How do you grip a surface where greasy side chains lie right beside negative charges? That is the problem posed by this site on an acyl carrier protein from Micromonospora. A binder has to cover leucines and isoleucines without stranding the neighbouring glutamates away from water or a partner.

Here is the target: MELAETLREAVAMLVMTEPEEIGLDTSFAELGVDSLGRLELIALVEQHLGRILPENQTPELDTINEVVKFAESLAAA

And here is our starting minibinder, 89 residues long: SPEERFAAALKETLREQMGDDPDVRAALEAETPEEILEAIVENFGLSEEDQRLLRRRFERGRAFAEENPEIQAERLAQVFVRALQVLRQ

Here is the predicted structure of the unmutated complex.
């Protein structure tokens, strides 16, 4: 499963709605994702990448697409 | 207390997801979240960089739990144990 789809399904579960209602460019605040939810999403990215992301290398990421682009940039490095 | 709930959640999650790993045994016998973390660091054979990353993740979880006392300790424990599983790879 692609990372974007994994994150969309996770957000849908966190905010109790259907995945198709989750916009990939909608801000996490607008989606209703709280601080713990953001931590859970980062944990899924780490699991996908197989590496831990240092806090000083995790920029403020505000949408699913931003998280995916960040993860892709790390995988290409 | 929030710390006692976090320690209990950490141990339950470790038991469920890594209970067959002999290197978590000391952590399962510890009482506080800090003692759990130190037991893991002492037994997992992590590089100094990985120890630093794990400690930072742990401190973030603790600070979050203190700021949000109604937070679900199970969710925080899952995040931490997921990181441990990544580091064991």
């Amino acid at each position: 499963m692609e990372l974007a789809e994994t994150l969309r399904e996770a957000v849908a579960m966190l905010v109790m709605t259907e995945p198709e209602e989750i916009g990939l460019d909608t801000s996490f605040a607008e989606l209703g994702v709280d601080s713990l939810g953001r931590l859970e999403l980062i944990a899924l990215v780490e699991q996908h990448l197989g590496r831990i992301l240092p806090e000083n290398q995790t920029p403020e990421l505000d949408t699913i697409n931003e998280v995916v682009k960040f993860a892709e940039s790390l995988a290409a490095a | 207390s929030p710390e006692e709930r976090f320690a209990a959640a950490l141990k339950e999650t470790l038991r469920e997801q890594m209970g067959d790993d002999p290197d978590v045994r000391a952590a399962l016998e510890a009482e506080t979240p800090e003692e759990i973390l130190e037991a893991i660091v002492e037994n997992f054979g992590l590089s100094e960089e990985d120890q630093r990353l794990l400690r930072r993740r742990f401190e973030r979880g603790r600070a979050f739990a203190e700021e949000n006392p109604e937070i679900q300790a199970e969710r925080l424990a899952q995040v931490f144990v997921r990181a441990l599983q990544v580091l064991r790879q």

Every structure and outcome that follows is a computed prediction, untested by experiment.

## Mutant 1: Leu53Ala/Arg75Ile

We begin with Leu53Ala/Arg75Ile, which badly hurts predicted binding. In the starting binder, Leu53 on helix 4 rests against target Ile52 and Pro54, while Arg75 on helix 5 covers target Leu36 and forms a salt bridge with Glu40. The mutant cannot be placed reliably, and we cannot separate the substitutions' effects. We keep the starting design.

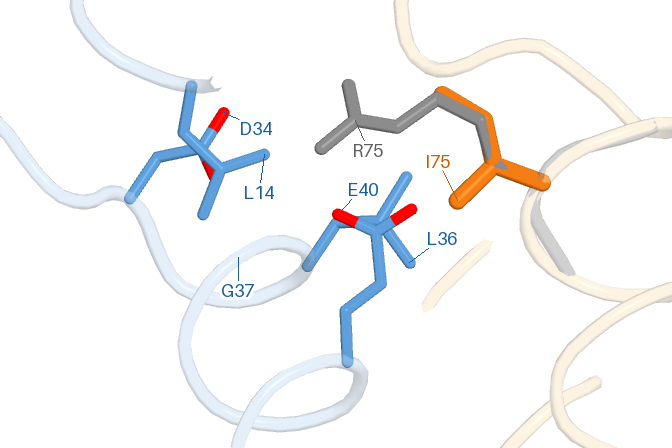
Arg75Ile laid onto the earlier pose, with the old side chain gray, the new one orange, and target residues including Leu36 and Glu40 blue. These views use one predicted model apiece and draw its polar contacts as dashes; a bond that most other predictions lack is treated as absent in the text.

## Mutant 2: Arg82Asp

In silico, Arg82Asp should raise affinity. On helix 5, the arginine lies against target Ala43 and hydrogen-bonds to Gln47; the shorter aspartate only grazes them. Elsewhere, binder Arg57 gains a hydrogen bond to the backbone of target Leu53, and binder Val86 reaches target Glu46, although binder Arg56 loses its salt bridge to target Glu55. The benefit may therefore be indirect. We carry Asp82 forward.

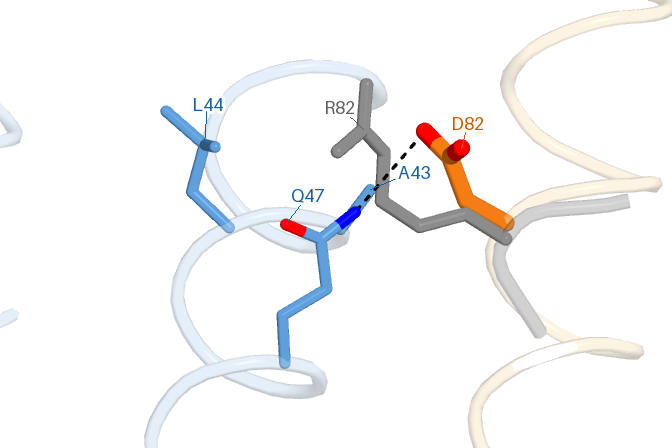
Arg82Asp beside target Ala43, Leu44 and Gln47.

## Mutant 3: Arg60Tyr/Arg75Val

With Arg60Tyr/Arg75Val, the complex is likely far looser than with the best design so far. These arginines pair with target Glu55 and Glu40 respectively, and neither replacement carries a charge. That may explain why no dependable binding mode emerges. We keep neither.

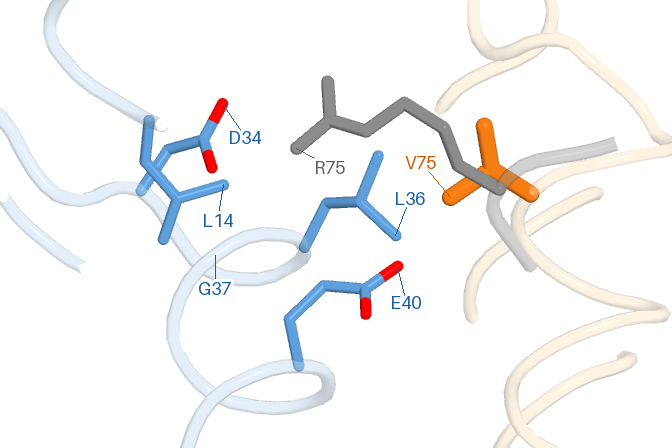
Arg75Val near target Leu36 and Glu40.

## Mutant 4: Arg75Ile/Leu87Thr

In this binder, Arg75Ile/Leu87Thr sharply reduces predicted binding. Isoleucine cannot pair with target Glu40, and threonine offers less nonpolar surface where binder Leu87 meets target Ile52. The placement is uncertain and we drop both, but notice that position 75 keeps turning up.

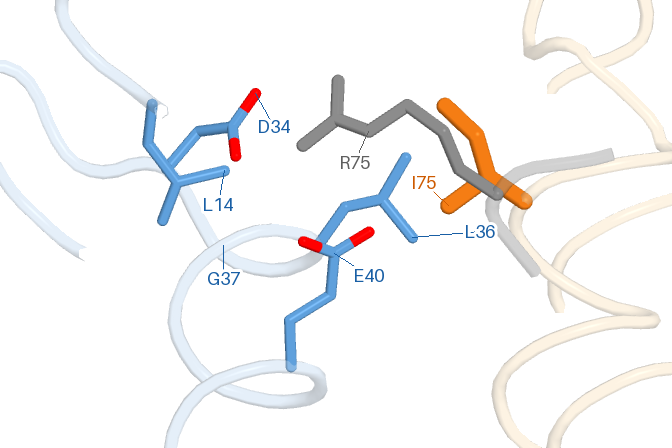
Arg75Ile with target Leu36, Gly37 and Glu40.

## Mutant 5: Leu53Gln/Ile71Thr

Next we evaluate Leu53Gln/Ile71Thr, which helps predicted binding. Binder Gln53 stays against target Pro54 but leaves Ile52, and binder Val86 slips off target Glu46. In a binder loop, Thr71 skims target Leu36, as isoleucine does. Perhaps polar groups suit these positions, but the contacts do not explain the gain. Both go forward.

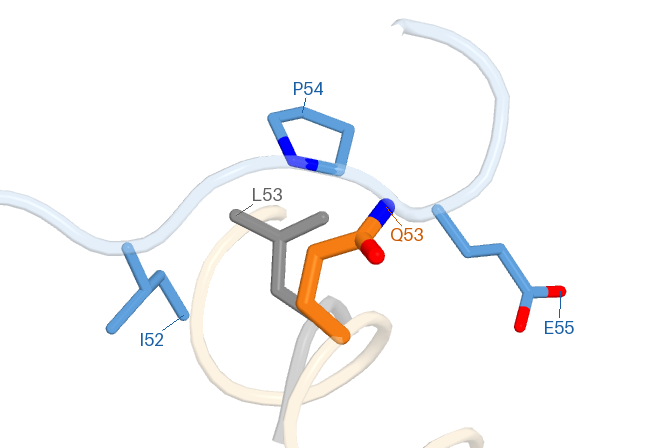
Leu53Gln beside target Ile52, Pro54 and Glu55.

## Mutant 6: Arg75Phe

By computation, Arg75Phe should lower affinity greatly. Here position 75 changes alone, and that is enough to leave the binder without a convincing placement. Phenylalanine could in principle cover target Leu36, so the missing salt bridge to Glu40 is the likely cause. Arginine stays.

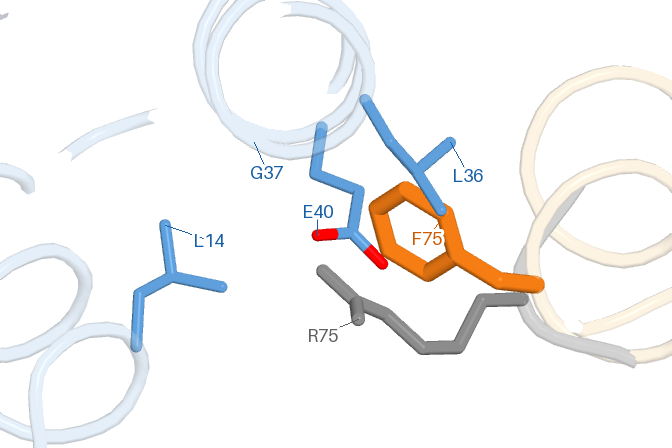
Arg75Phe superimposed on the earlier pose, near target Leu36 and Glu40.

## Mutant 7: Val79Ile/Gln89His

The complex bearing Val79Ile/Gln89His is likely about as tight as with the best design so far. On helix 5, isoleucine covers target Leu39 and Glu40 just as valine does, while the terminal histidine gives up a faint touch on target Gly50. Other shifts seem to cancel: binder Arg57 gains a salt bridge to target Glu55, for instance, while binder Gln53 leaves target Pro54. Neither substitution is kept.

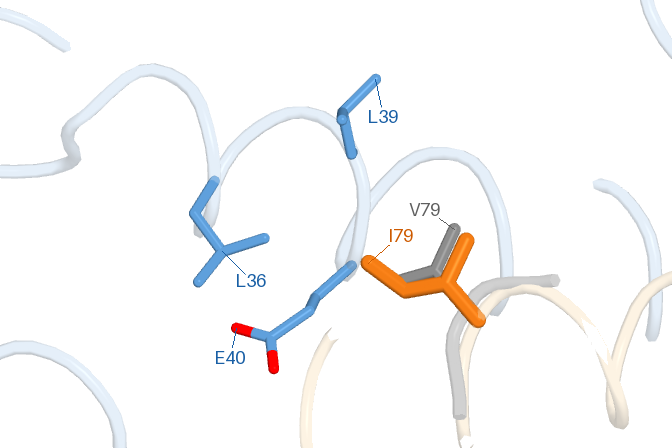
Val79Ile with target Leu36, Leu39 and Glu40.

## Mutant 8: Asp50Asn/Val79Tyr

Here, Asp50Asn/Val79Tyr reduces modelled binding. Binder position 50 brushes target Ile52 either way. The tyrosine keeps target Leu39 but trades Glu40 for Ala43. Binder Arg75 gains a salt bridge to target Asp34, yet binder Arg57 loses its hydrogen bond to the target backbone. The bulky ring may be nudging the helices, and we discard the pair.

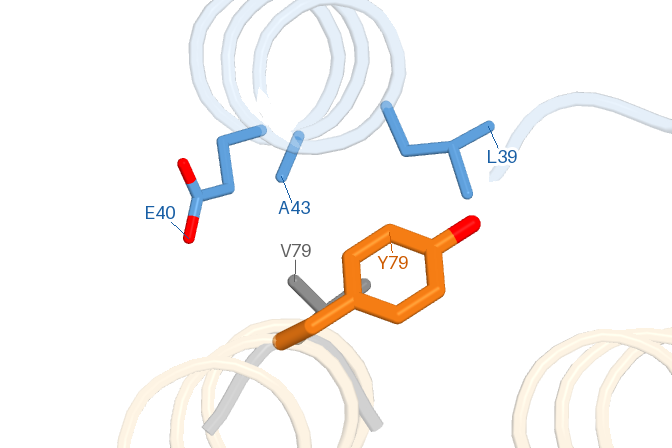
Val79Tyr beside target Leu39, Glu40 and Ala43.

## Mutant 9: Leu76His/Val86Thr

We turn to Leu76His/Val86Thr, which severely hurts predicted binding. Binder Val86 nestles among target Gln47, Gly50, Arg51 and Ile52, while binder Leu76 lightly meets target Leu36 and Leu39. Both replacements make this face of helix 5 more polar, plausibly raising the cost of burial, though we have no trustworthy pose to inspect. Both are dropped.

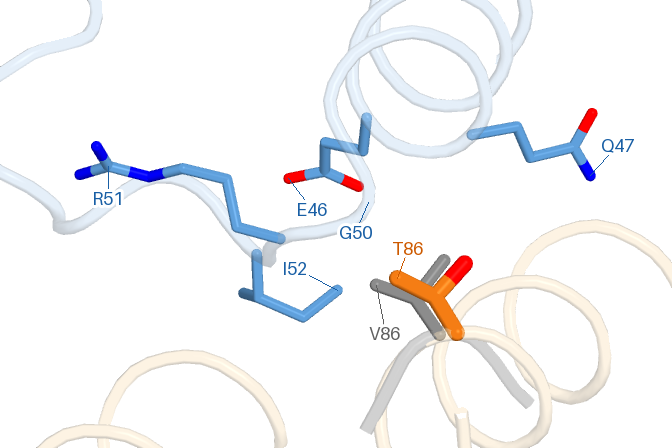
Val86Thr among target Gln47, Gly50, Arg51 and Ile52.

## Mutant 10: Glu49Asp/Arg57His

In silico, Glu49Asp/Arg57His should weaken affinity greatly. Binder Arg57 reaches from helix 4 to target Glu46 and the backbone of target Leu53. Histidine, shorter and mostly neutral, makes neither the salt bridge nor the hydrogen bond. Binder position 49 loses only a glancing contact with target Pro54, so the arginine is the likelier cause. We keep neither substitution.

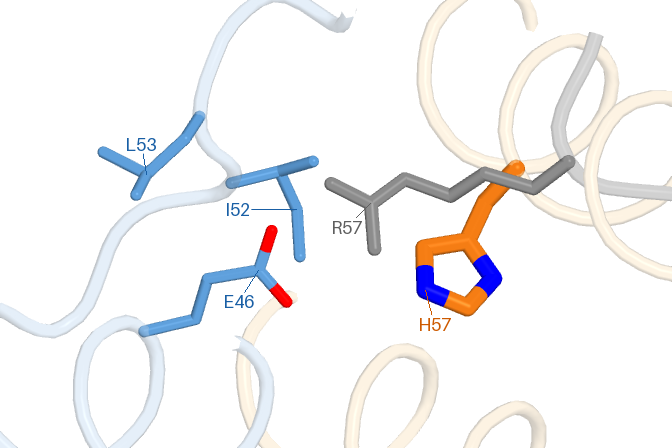
Arg57His with target Glu46, Ile52 and Leu53.

## Mutant 11: Phe64Tyr/Arg75Gln

With Phe64Tyr/Arg75Gln, the complex is likely much looser. Tyrosine adds a hydroxyl where binder Phe64 lies on target Ser35 and Leu36. Glutamine can donate hydrogen bonds but offers target Glu40 no countercharge. Either could contribute to the uncertain docking, and both are set aside.

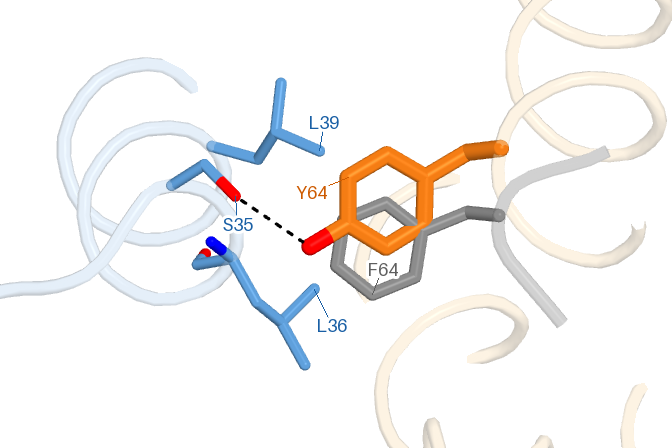
Phe64Tyr near target Ser35, Leu36 and Leu39.

## Mutant 12: Phe64Val/Val86Arg

In this binder, Phe64Val/Val86Arg strongly reduces expected binding. The ring over target Ser35 and Leu36 becomes a branched side chain less suited to a helix, and a long cation replaces the compact valine beside target Arg51. Crowding or repulsion is plausible, but no reliable pose confirms it. Neither goes forward.

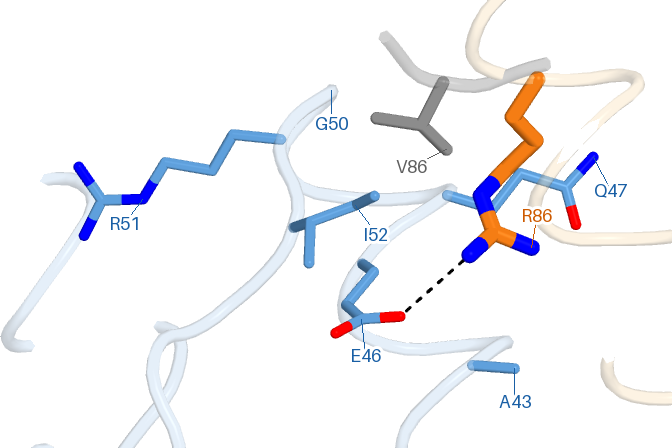
Val86Arg near target Gln47, Gly50, Arg51 and Ile52.

## Mutant 13: Arg75Tyr/Val79Ser

Now we evaluate Arg75Tyr/Val79Ser, which greatly hurts predicted binding. Both original residues meet target Glu40, and between them they cover target Leu36 and Leu39. Removing charge and nonpolar packing together probably explains why the binder finds no settled position. We discard both.

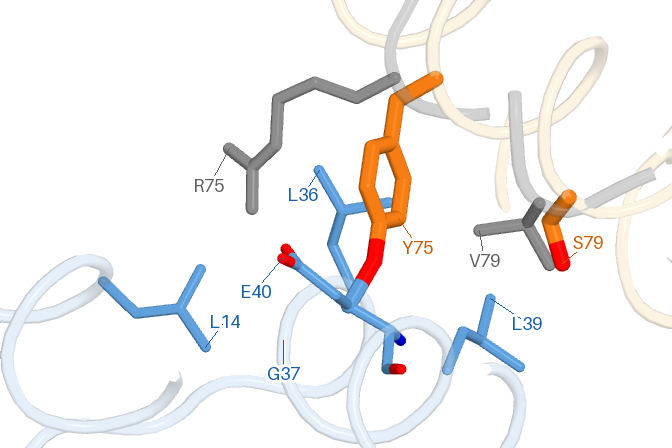
Arg75Tyr/Val79Ser with target Leu36, Leu39 and Glu40.

## Mutant 14: Glu42Arg/Phe64Ala

By computation, Glu42Arg/Phe64Ala should raise affinity. Alanine still sits against target Ser35 and Leu36, so the ring appears dispensable. Binder position 42, on helix 3, makes no lasting contact before or after, though a positive charge may suit this acidic target from a distance.

Binder Arg57 swaps its hydrogen bond to the target backbone for a salt bridge with target Glu55. Binder Arg60 gains a hydrogen bond to target Thr58, while approaching the like charge of target Arg38. We carry both substitutions forward without knowing which matters more.

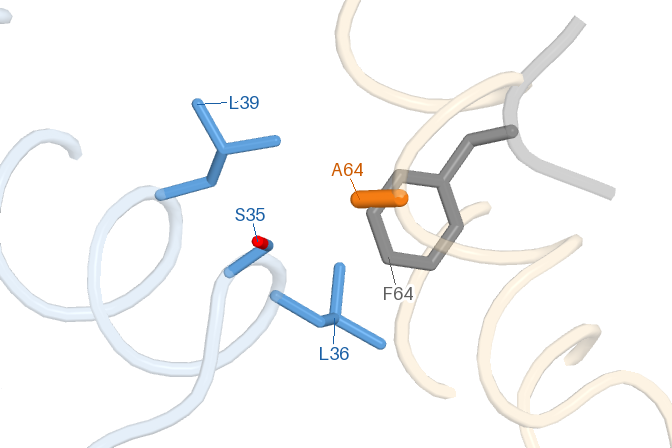
Phe64Ala beside target Ser35, Leu36 and Leu39.

## Mutant 15: Gly61Ile

The complex bearing Gly61Ile is likely tighter than with the best design so far. Like glycine, isoleucine hardly reaches target Leu39, so it may act by steadying helix 4. Binder Leu76 now settles on target Leu36, and binder Arg60 moves clear of target Arg38. In exchange, binder Val79 leaves target Leu39, and binder Arg75 loses a salt bridge to target Asp34. We keep Ile61.

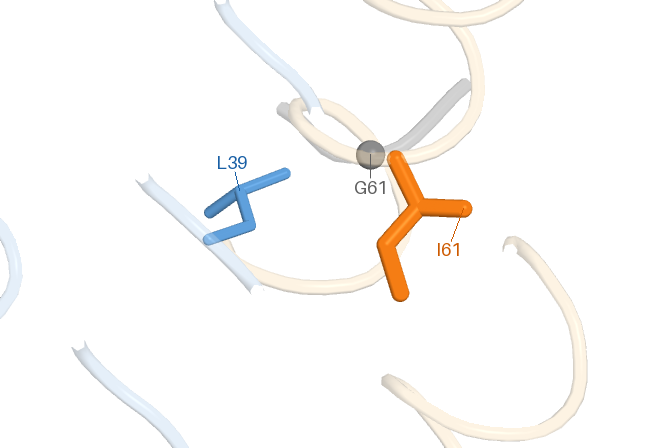
Gly61Ile near target Leu39.

## Mutant 16: Arg60Lys/Ala83Trp

Here, Arg60Lys/Ala83Trp sharply reduces predicted binding. Lysine preserves the salt bridge to target Glu55 but loses arginine's packing against target Leu39 and its hydrogen bond to Thr58. On helix 5, alanine only grazes target Ile52, whereas tryptophan hydrogen-bonds to target Glu46. Meanwhile, binder Gln53 and Arg56 lose contacts around target Pro54 and Glu55. Either the lost guanidinium or the added bulk could be responsible, and we keep neither substitution.

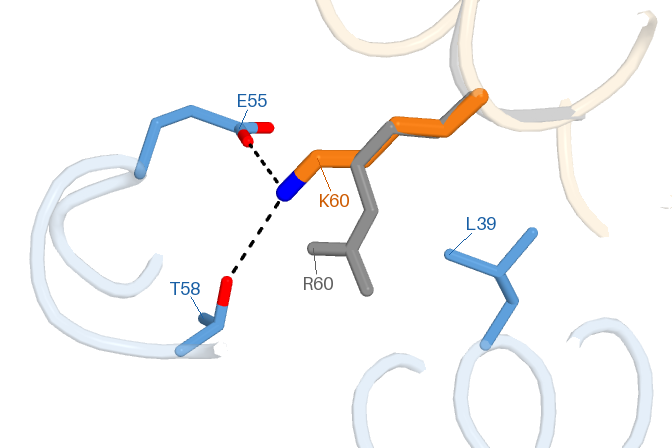
Arg60Lys with target Leu39, Glu55 and Thr58.

## What this target wants

The best design overall carries Glu42Arg/Leu53Gln/Gly61Ile/Phe64Ala/Ile71Thr/Arg82Asp. Its interface is modelled with confidence, and it is predicted to bind far better than the start.

Here is its sequence: SPEERFAAALKETLREQMGDDPDVRAALEAETPEEILEAIVRNFGLSEEDQRQLRRRFERIRAAAEENPETQAERLAQVFVDALQVLRQ

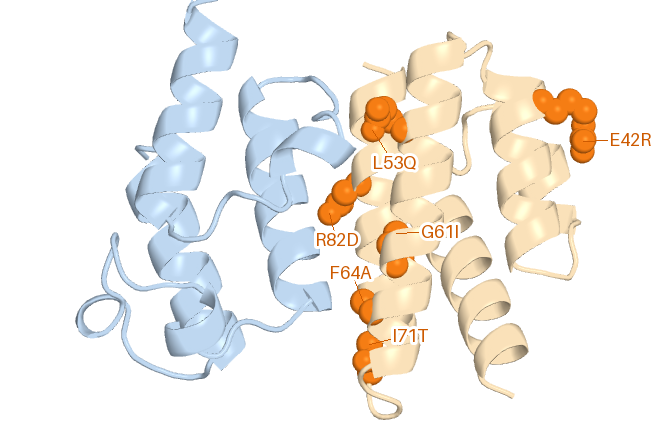
The final complex, with the target pale blue, the binder pale orange and the substituted side chains as orange spheres.

So how do you grip this surface? The predictions favor arginines on binder helices 4 and 5 facing the target's glutamates: Arg75 to Glu40, Arg57 to Glu46 and Glu55, and Arg60 to Glu55. The case for Arg75 is strongest, since only it is tested alone and every mutant lacking it fares far worse.

Around these charges, they favor modest nonpolar side chains: binder Leu76 on target Leu36, Val79 against target Glu40, and Val86 and Leu87 by target Ile52. Elsewhere on the binder, alanine suffices at 64, glutamine at 53 hydrogen-bonds to the backbone of target Glu55, isoleucine beats glycine at 61, and aspartate beats arginine at 82.

They argue against replacing the glutamate-pairing arginines. More tentatively, because the evidence comes from paired substitutions, they also disfavor bulky aromatics at binder positions 79 and 83, and polar or charged side chains at 76, 79 and 86.